User: The target is a SnoaL-like domain-containing protein from Bacteroidota.

Target sequence: MARSKEIAEAFGVSLDQDDFERCKTLLDANCIYVIGDETLNGPTDIAGSYEANMIAGRRKLDKLEWGQSRIEALNDGTFFVHFTDYLTHKGEAYTHRCKQRLTIEDNKVTRIEHIHDETEQQALNGYYKGVGLL

Starting minibinder sequence: NDDDAFEELGNLRSAFFRIAKKNEELKRLWRMVMNGEDKEYTRREIERVYNRLKEKGAPEAELFVLEVLLEMLD

Predicted structure:
Amino acid sequence: MARSKEIAEAFGVSLDQDDFERCKTLLDANCIYVIGDETLNGPTDIAGSYEANMIAGRRKLDKLEWGQSRIEALNDGTFFVHFTDYLTHKGEAYTHRCKQRLTIEDNKVTRIEHIHDETEQQALNGYYKGVGLL
Amino acid sequence: NDDDAFEELGNLRSAFFRIAKKNEELKRLWRMVMNGEDKEYTRREIERVYNRLKEKGAPEAELFVLEVLLEMLD
Repeated sequence: MARSKEIAEAFGVSLDQDDFERCKTLLDANCIYVIGDETLNGPTDIAGSYEANMIAGRRKLDKLEWGQSRIEALNDGTFFVHFTDYLTHKGEAYTHRCKQRLTIEDNKVTRIEHIHDETEQQALNGYYKGVGLL
Repeated sequence: NDDDAFEELGNLRSAFFRIAKKNEELKRLWRMVMNGEDKEYTRREIERVYNRLKEKGAPEAELFVLEVLLEMLD
């Protein structure tokens, strides 16, 4: 548990710092990333997707900055990583929050699940529409 | 364009690969970048596909995926 929380914290920090090489070292070789019914397999594709999302956001927005991630230990032995993203576009600031569930086994992340939050998604949609990106 | 553009941008932490998986040619280029294939060859292939798709009036989302892939090579 204590070692697992340290791994979860390192994972969050690696993404906060855009350190995708460090991110890959924390993932099990067979790690899966899940969102809805879609999956990514393996550290290269998973870290590559995080990198692509970072690049995509910074190309579309005037400014995108990551806040400090926060780890919440859950009763079932998994963790939430809570992300905070600071967006600026056309002079309008917006703070987006989301979370992903981490399963950690043998000091490696073996599963990442993006947790859909309809309220947060609708707020992000509203921001995008308000600044002309939708 | 509202819901489509939103889905194409995706969640800032999660969804870029979904766009890349919709088209076999984008999937091939994604794979080349991820596999660390020869950077100059990969760049030329991405640029070739980009120019062709732009001439054909392809959706902006597909062109955007290619722009991101080019930046990842750097």

Every structure and binding effect discussed here is a computed prediction, not a measurement.

The first trial is Phe17Ile, in the binder's second helix. Would you keep it or drop it?

Advisor: Either way; predicted binding doesn't shift, so the starting design remains the template for further edits. Both side chains rest against target Leu40, which suggests that this hydrophobic contact needs no aromatic ring.

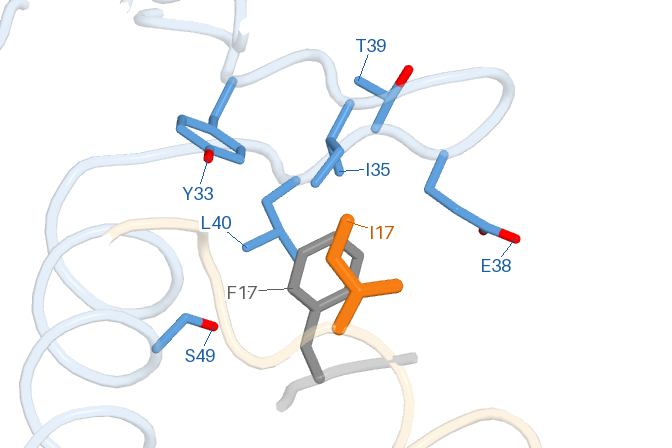
Phe17Ile, with the old side chain in gray, the new one in orange and target residues, including Leu40, in blue. The close-ups each come from a single predicted structure, whose polar contacts are dashed; the description keeps to bonds found in a majority of the models.

User: Does Val68Glu, in the fifth helix, improve binding to the target?

Advisor: No, it makes predicted binding much worse. Valine sits against target Ala52, Ile55 and Ala56. The variant cannot be placed reliably, so its contacts are unknown, but burying a charge in that nonpolar patch is probably costly.

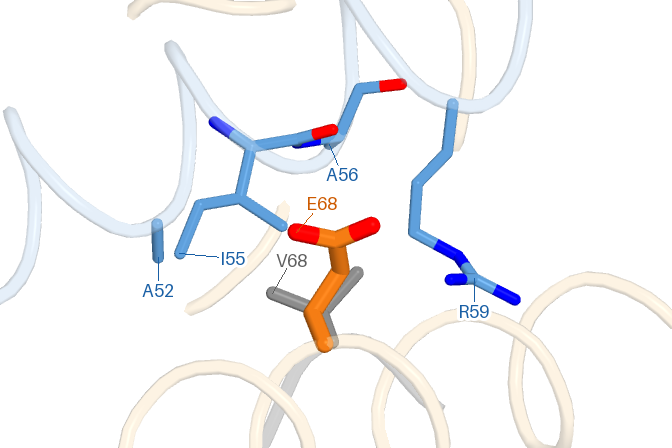
Val68Glu laid onto the template's pose, with target Ala52, Ile55, Ala56 and Arg59.

User: Would Ala15Phe, in the loop before the second helix, make the binder better?

Advisor: Probably not; predicted binding looks unchanged. Alanine only grazes target Asn53, and the much larger phenylalanine does no more.

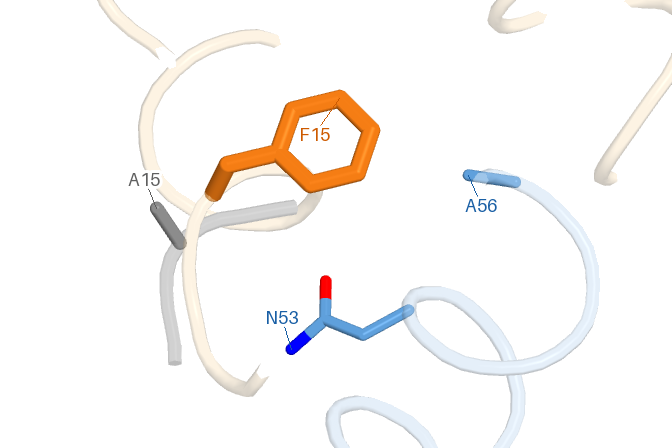
Ala15Phe with target Asn53 and Ala56.

User: Would you keep the Val68Thr variant or drop it?

Advisor: Drop it; predicted binding suffers. Threonine still meets target Ala52 and Ile55 but loses Ala56. It is shaped like valine, with a hydroxyl replacing a methyl, so this patch appears to favor a fully nonpolar partner.

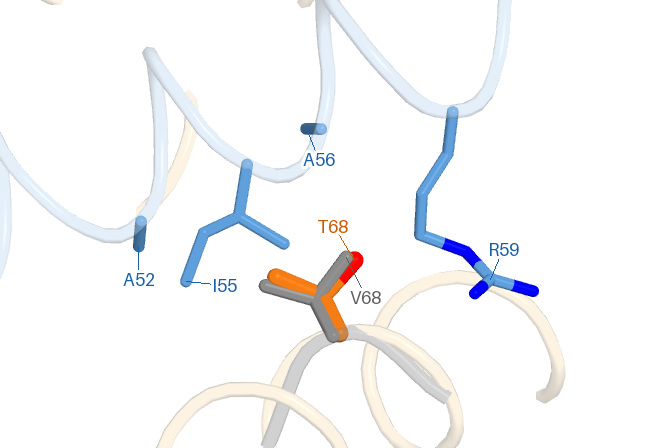
Val68Thr with target Ala52, Ile55 and Ala56.

User: Does Glu67Lys, next door, improve binding?

Advisor: No, it's predicted to be roughly neutral. Glutamate forms a salt bridge with target Arg59, while lysine lies against that arginine despite their like charges. The bridge apparently contributes little.

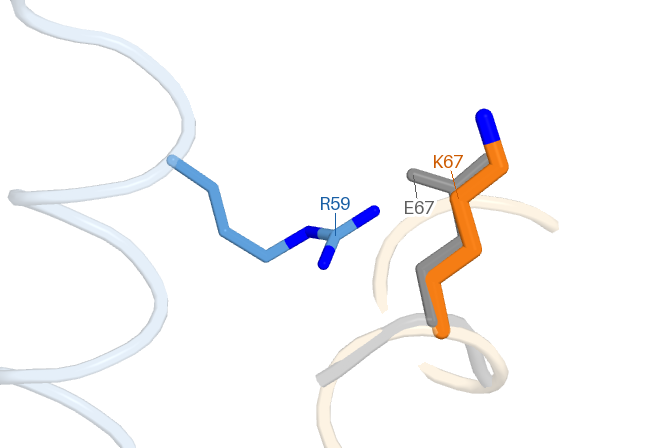
Glu67Lys with target Arg59.

User: Would Arg13Glu, in the loop, make the binder better?

Advisor: Probably not; modelled binding looks unchanged. Arginine lies against target Trp66, Phe83 and Cys98 and pairs with Asp85. Glutamate trades these for target Ile35, keeping the backbone hydrogen bond to Asn53. Binder Phe17 replaces Trp30 against target Ser49, and binder Leu12 leaves target Leu87. The loop may be adaptable enough in this template to absorb a charge reversal.

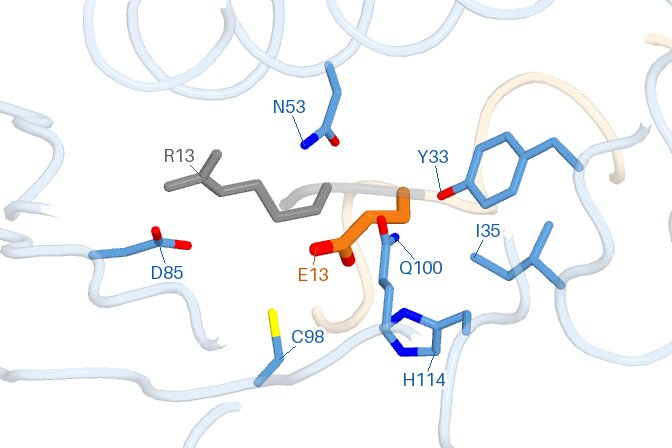
Arg13Glu with target Ile35, Asn53, Asp85 and Cys98.

User: Would you keep or drop Arg31Asn, in the third helix?

Advisor: Either way; computed binding stays about level. The salt bridge to target Asp45 goes, and asparagine finds no lasting partner. New contacts may compensate: binder Phe6 and Glu7 reach target Leu133 and Leu134, and binder Arg13 gains a backbone hydrogen bond to target Tyr33.

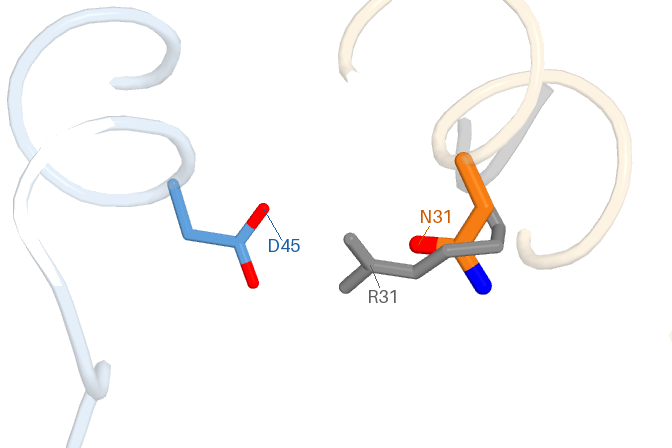
Arg31Asn with target Asp45.

User: Does Glu67Asp improve binding?

Advisor: No, the prediction is roughly neutral. The shorter acid nestles against target Arg59 and preserves the salt bridge, while binder Arg13 loses its backbone hydrogen bond to target Asn53. Position 67 seems tolerant of changes in both length and charge.

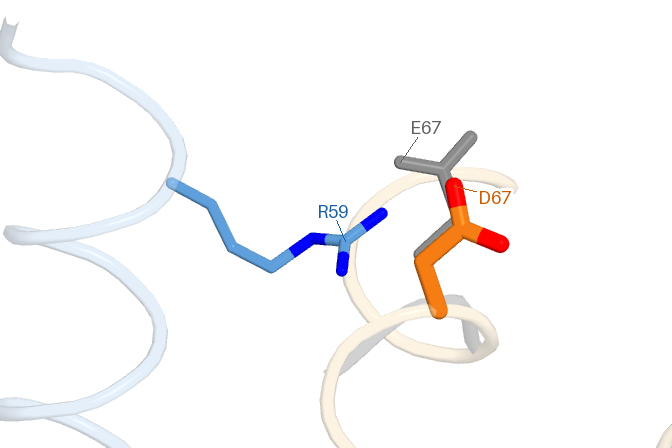
Glu67Asp with target Arg59.

User: Would Leu9Tyr, in the first helix, make the binder better?

Advisor: Probably not; it looks unchanged in the predictions. Tyrosine touches target Lys60 and Tyr128 as leucine does, and its ring and hydroxyl find no extra partner.

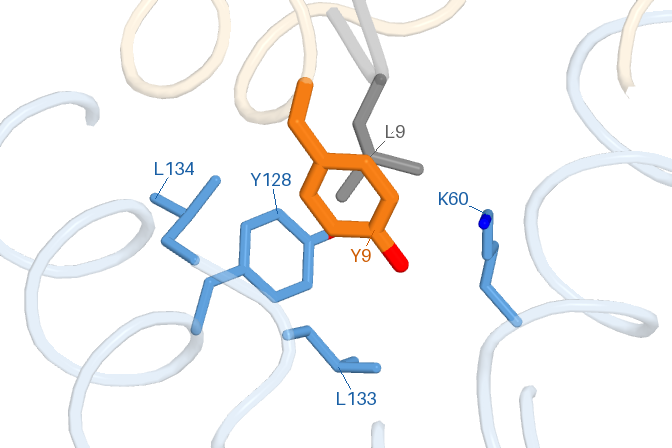
Leu9Tyr with target Lys60 and Tyr128.

User: Would you keep or drop the loop edit Asn11His?

Advisor: Either way; expected binding hardly moves, and the template is still the starting design. Position 11 switches from target His114 to Ile35. Binder Arg13 gains a salt bridge to target Asp16 but loses its backbone hydrogen bond to Asn53, while binder Ser14 and Phe16 gain such bonds to target Asn53 and Ser49. New polar contacts do not guarantee a benefit.

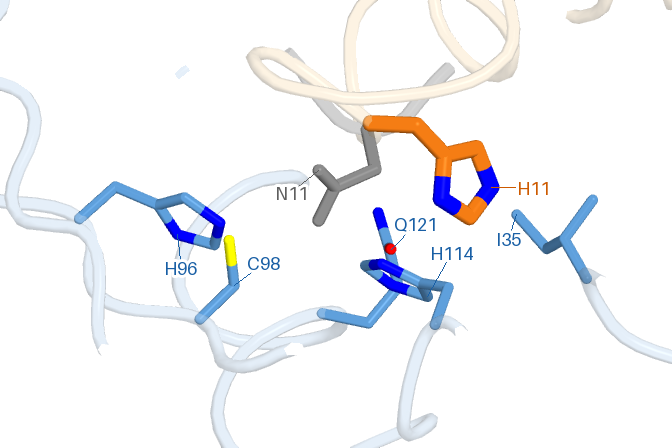
Asn11His with target Ile35 and His114.

User: Does Phe16Ser, at the start of the second helix, improve binding?

Advisor: Yes, predicted binding improves, and this variant becomes the template. Phenylalanine leans on target Ala52 and Asn53, with a backbone hydrogen bond to the latter. Serine instead hydrogen-bonds to target Glu38.

The neighboring loop gains contacts too: binder Asn11 hydrogen-bonds to target Gln121, binder Leu12 meets target Trp66, and binder Arg13 pairs with target Asp16. Arg13 gives up its backbone bond to target Asn53, and binder Phe17 leaves target Leu40. Removing the bulky ring plausibly lets the loop settle into a better fit.

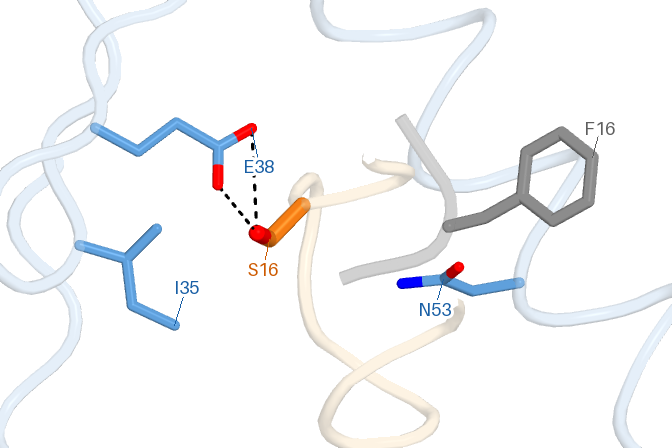
Phe16Ser, the old binder laid onto the new pose, with target Ile35, Glu38 and Asn53.

User: Would Lys21Leu, just after the second helix, make the binder better?

Advisor: Probably, yes. Predicted binding improves, so Leu21 joins Ser16 in the template. Lysine touches target Glu38, whereas leucine has no stable contact with the target, so the benefit looks indirect.

Binder Ser16 now hydrogen-bonds to target Asn53. Binder Arg13 bonds to the backbone of target Thr84 and stops packing against Asp85, though their charges still pair. Binder Arg18 exchanges its salt bridge with target Glu38 for contact with Leu40. The contacts don't explain why leucine prompts this rearrangement.

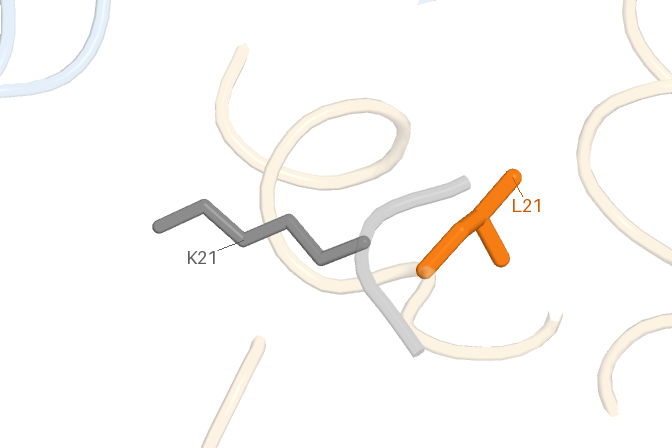
Lys21Leu, the old binder laid onto the new pose, with no target residue near enough to draw.

User: Would you keep or drop Ser16Phe, which restores the ring in this template?

Advisor: Drop it; modelled binding suffers. Phenylalanine touches target Ile35 and bonds to Asn53 through its backbone, replacing serine's side-chain bond. Binder Asn11 and Ser14 lose hydrogen bonds to target Asn53, and binder Arg13 loses its bond to target Thr84. Serine is thus favored with either residue at position 21, supporting the idea that the ring hinders the loop.

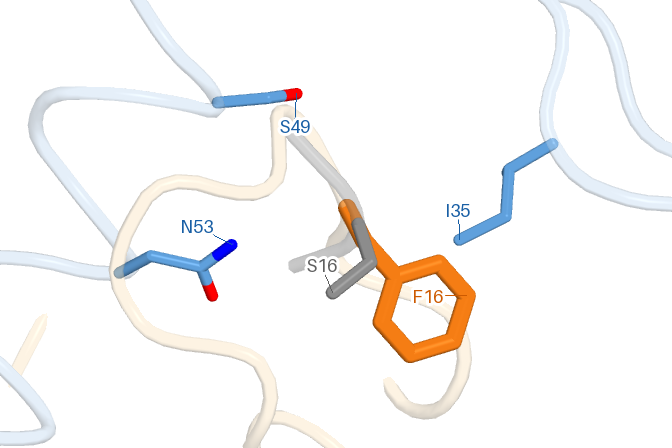
Ser16Phe with target Ile35, Ser49 and Asn53.

User: Does Ala15Glu improve binding?

Advisor: No, predicted binding is far worse. In this template, alanine tucks against target Tyr33, Ser49 and Tyr50, with backbone hydrogen bonds to Tyr33 and Ser49. Glutamate has only a backbone bond to target Asn53, and binder Asn11, Leu12 and Arg13 all lose contacts. The site now seems too snug for a long, charged side chain. Phenylalanine's neutral result belongs to the starting design, where this position scarcely reaches the target.

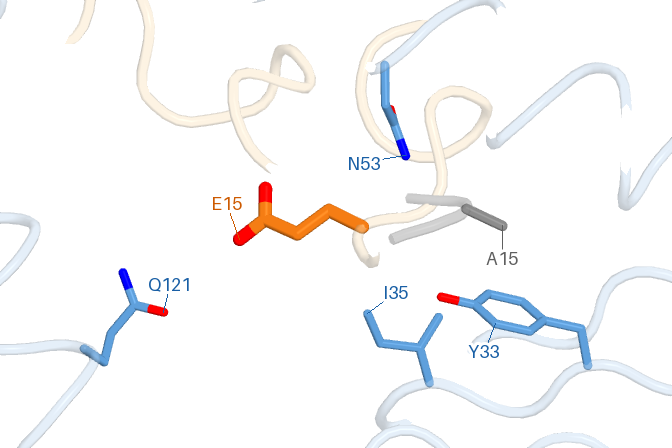
Ala15Glu, the old binder laid onto the new pose, with target Tyr33, Ile35 and Asn53.

User: Would Arg13Tyr make the binder better?

Advisor: Probably not; it looks much worse in the predictions. Arginine now forms salt bridges with target Asp16 and Asp85, lies against Trp66 and Phe83, and hydrogen-bonds to the backbones of Gly67 and Thr84. Its own backbone bonds to target Gln100.

Tyrosine lands instead on target Ala56, Gly57 and Tyr128. The binder shifts, and its Leu12 leaves target Trp66 and Leu87. A neutral ring presumably cannot replace a positive group that donates hydrogen bonds in several directions.

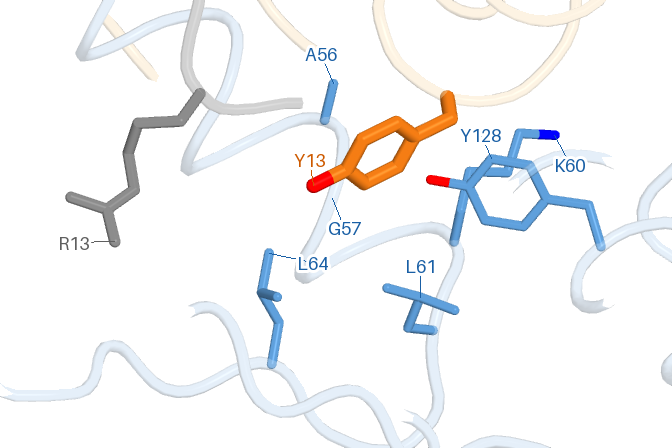
Arg13Tyr, the old binder laid onto the new pose, with target Ala56, Gly57 and Tyr128.

User: Would you keep the Arg13Asn variant or drop it?

Advisor: Drop it; computed binding suffers badly. Asparagine abandons arginine's partners, touching target Ser49 and Asn53 and bonding to the Ser49 backbone. The pose moves again, and binder Asn11 and Leu12 lose contacts. Short and uncharged, asparagine probably cannot link the target's aspartates. The tolerance for glutamate in the starting design may reflect arginine's less developed network there.

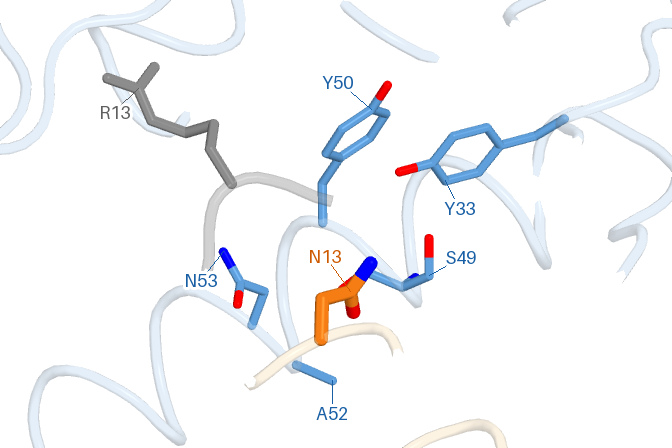
Arg13Asn, the old binder laid onto the new pose, with target Ser49 and Asn53.

User: Does Ser14Ile, in the same loop, improve binding?

Advisor: No, it's expected to make binding much worse. Serine hydrogen-bonds to target Asn53 through both side chain and backbone. Isoleucine keeps the backbone bond and adds contact with target Ile35 and His114. Binder Arg18 regains its salt bridge to target Glu38, but binder Asn11, Arg13 and Ala15 lose hydrogen bonds. The missing hydroxyl, the added bulk or both may unseat the loop.

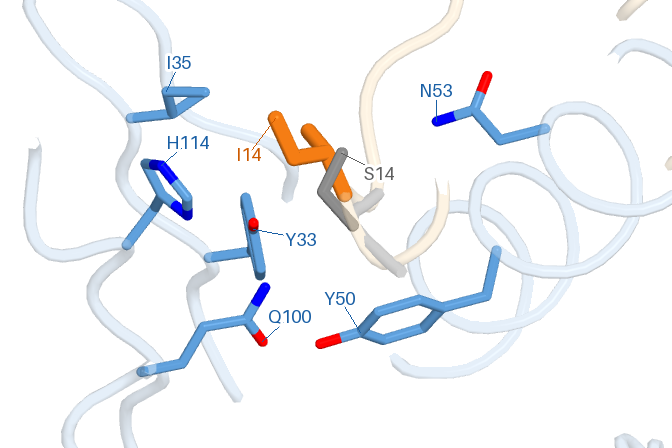
Ser14Ile with target Ile35, Asn53 and His114.

User: Would Phe17Pro make the binder better?

Advisor: Probably not; predicted binding looks far worse. Phenylalanine now covers target Ala52 and Ala56, and its backbone hydrogen-bonds to Ser49 and Asn53. Proline sits against target Glu38 and Leu40 instead, while binder Asn11, Ala15 and Ser16 lose hydrogen bonds. Unlike the isoleucine tolerated in the starting design, proline lacks an amide hydrogen and constrains the backbone, which may explain the damage. Losing the ring could also matter in this template.

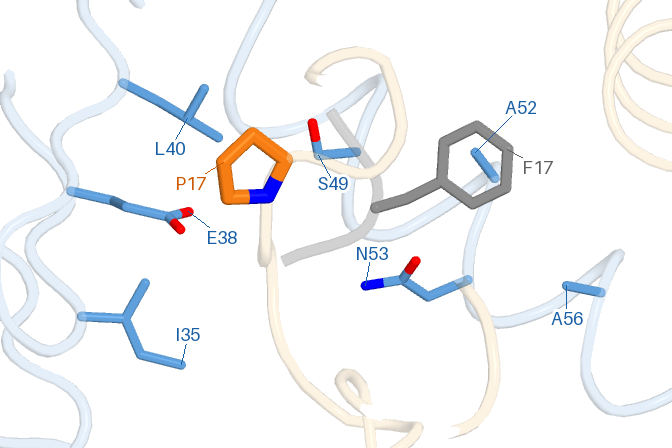
Phe17Pro with target Glu38, Leu40, Ser49 and Asn53.

User: Which design is best overall?

Advisor: The template carrying Phe16Ser and Lys21Leu, which is predicted to bind far better than the starting design and has a confidently modelled interface.

Final sequence: NDDDAFEELGNLRSASFRIALKNEELKRLWRMVMNGEDKEYTRREIERVYNRLKEKGAPEAELFVLEVLLEMLD

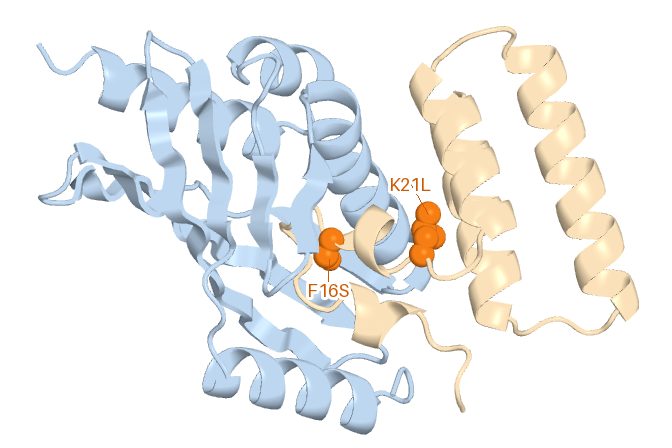
The final complex, with the target in pale blue, the binder in pale orange and the side chains changed by Phe16Ser and Lys21Leu as orange spheres.

User: What does this target want from a binder?

Advisor: The predictions favor a closely fitted stretch from binder position 11 to 17. It needs arginine at 13 to reach target Asp16 and Asp85 beside Trp66 and Phe83, small polar serines at 14 and 16 to bond with target Asn53, and a compact alanine at 15 against target Tyr33 and Tyr50. Position 17 appears to need a backbone free to hydrogen-bond. Leucine is favored over lysine at 21, apparently indirectly.

The predictions also favor nonpolar valine at binder position 68, against target Ala52, Ile55 and Ala56. Binder Trp30, Met34, Phe64 and Met72 cover the same target helix, though no trial tests them. The salt bridges from binder positions 31 and 67 each look dispensable in the starting design.

The changes to avoid are polarity or charge at 68 and, once the loop is seated, replacing Arg13, adding bulk at 14 or 16, or placing glutamate at 15 or proline at 17.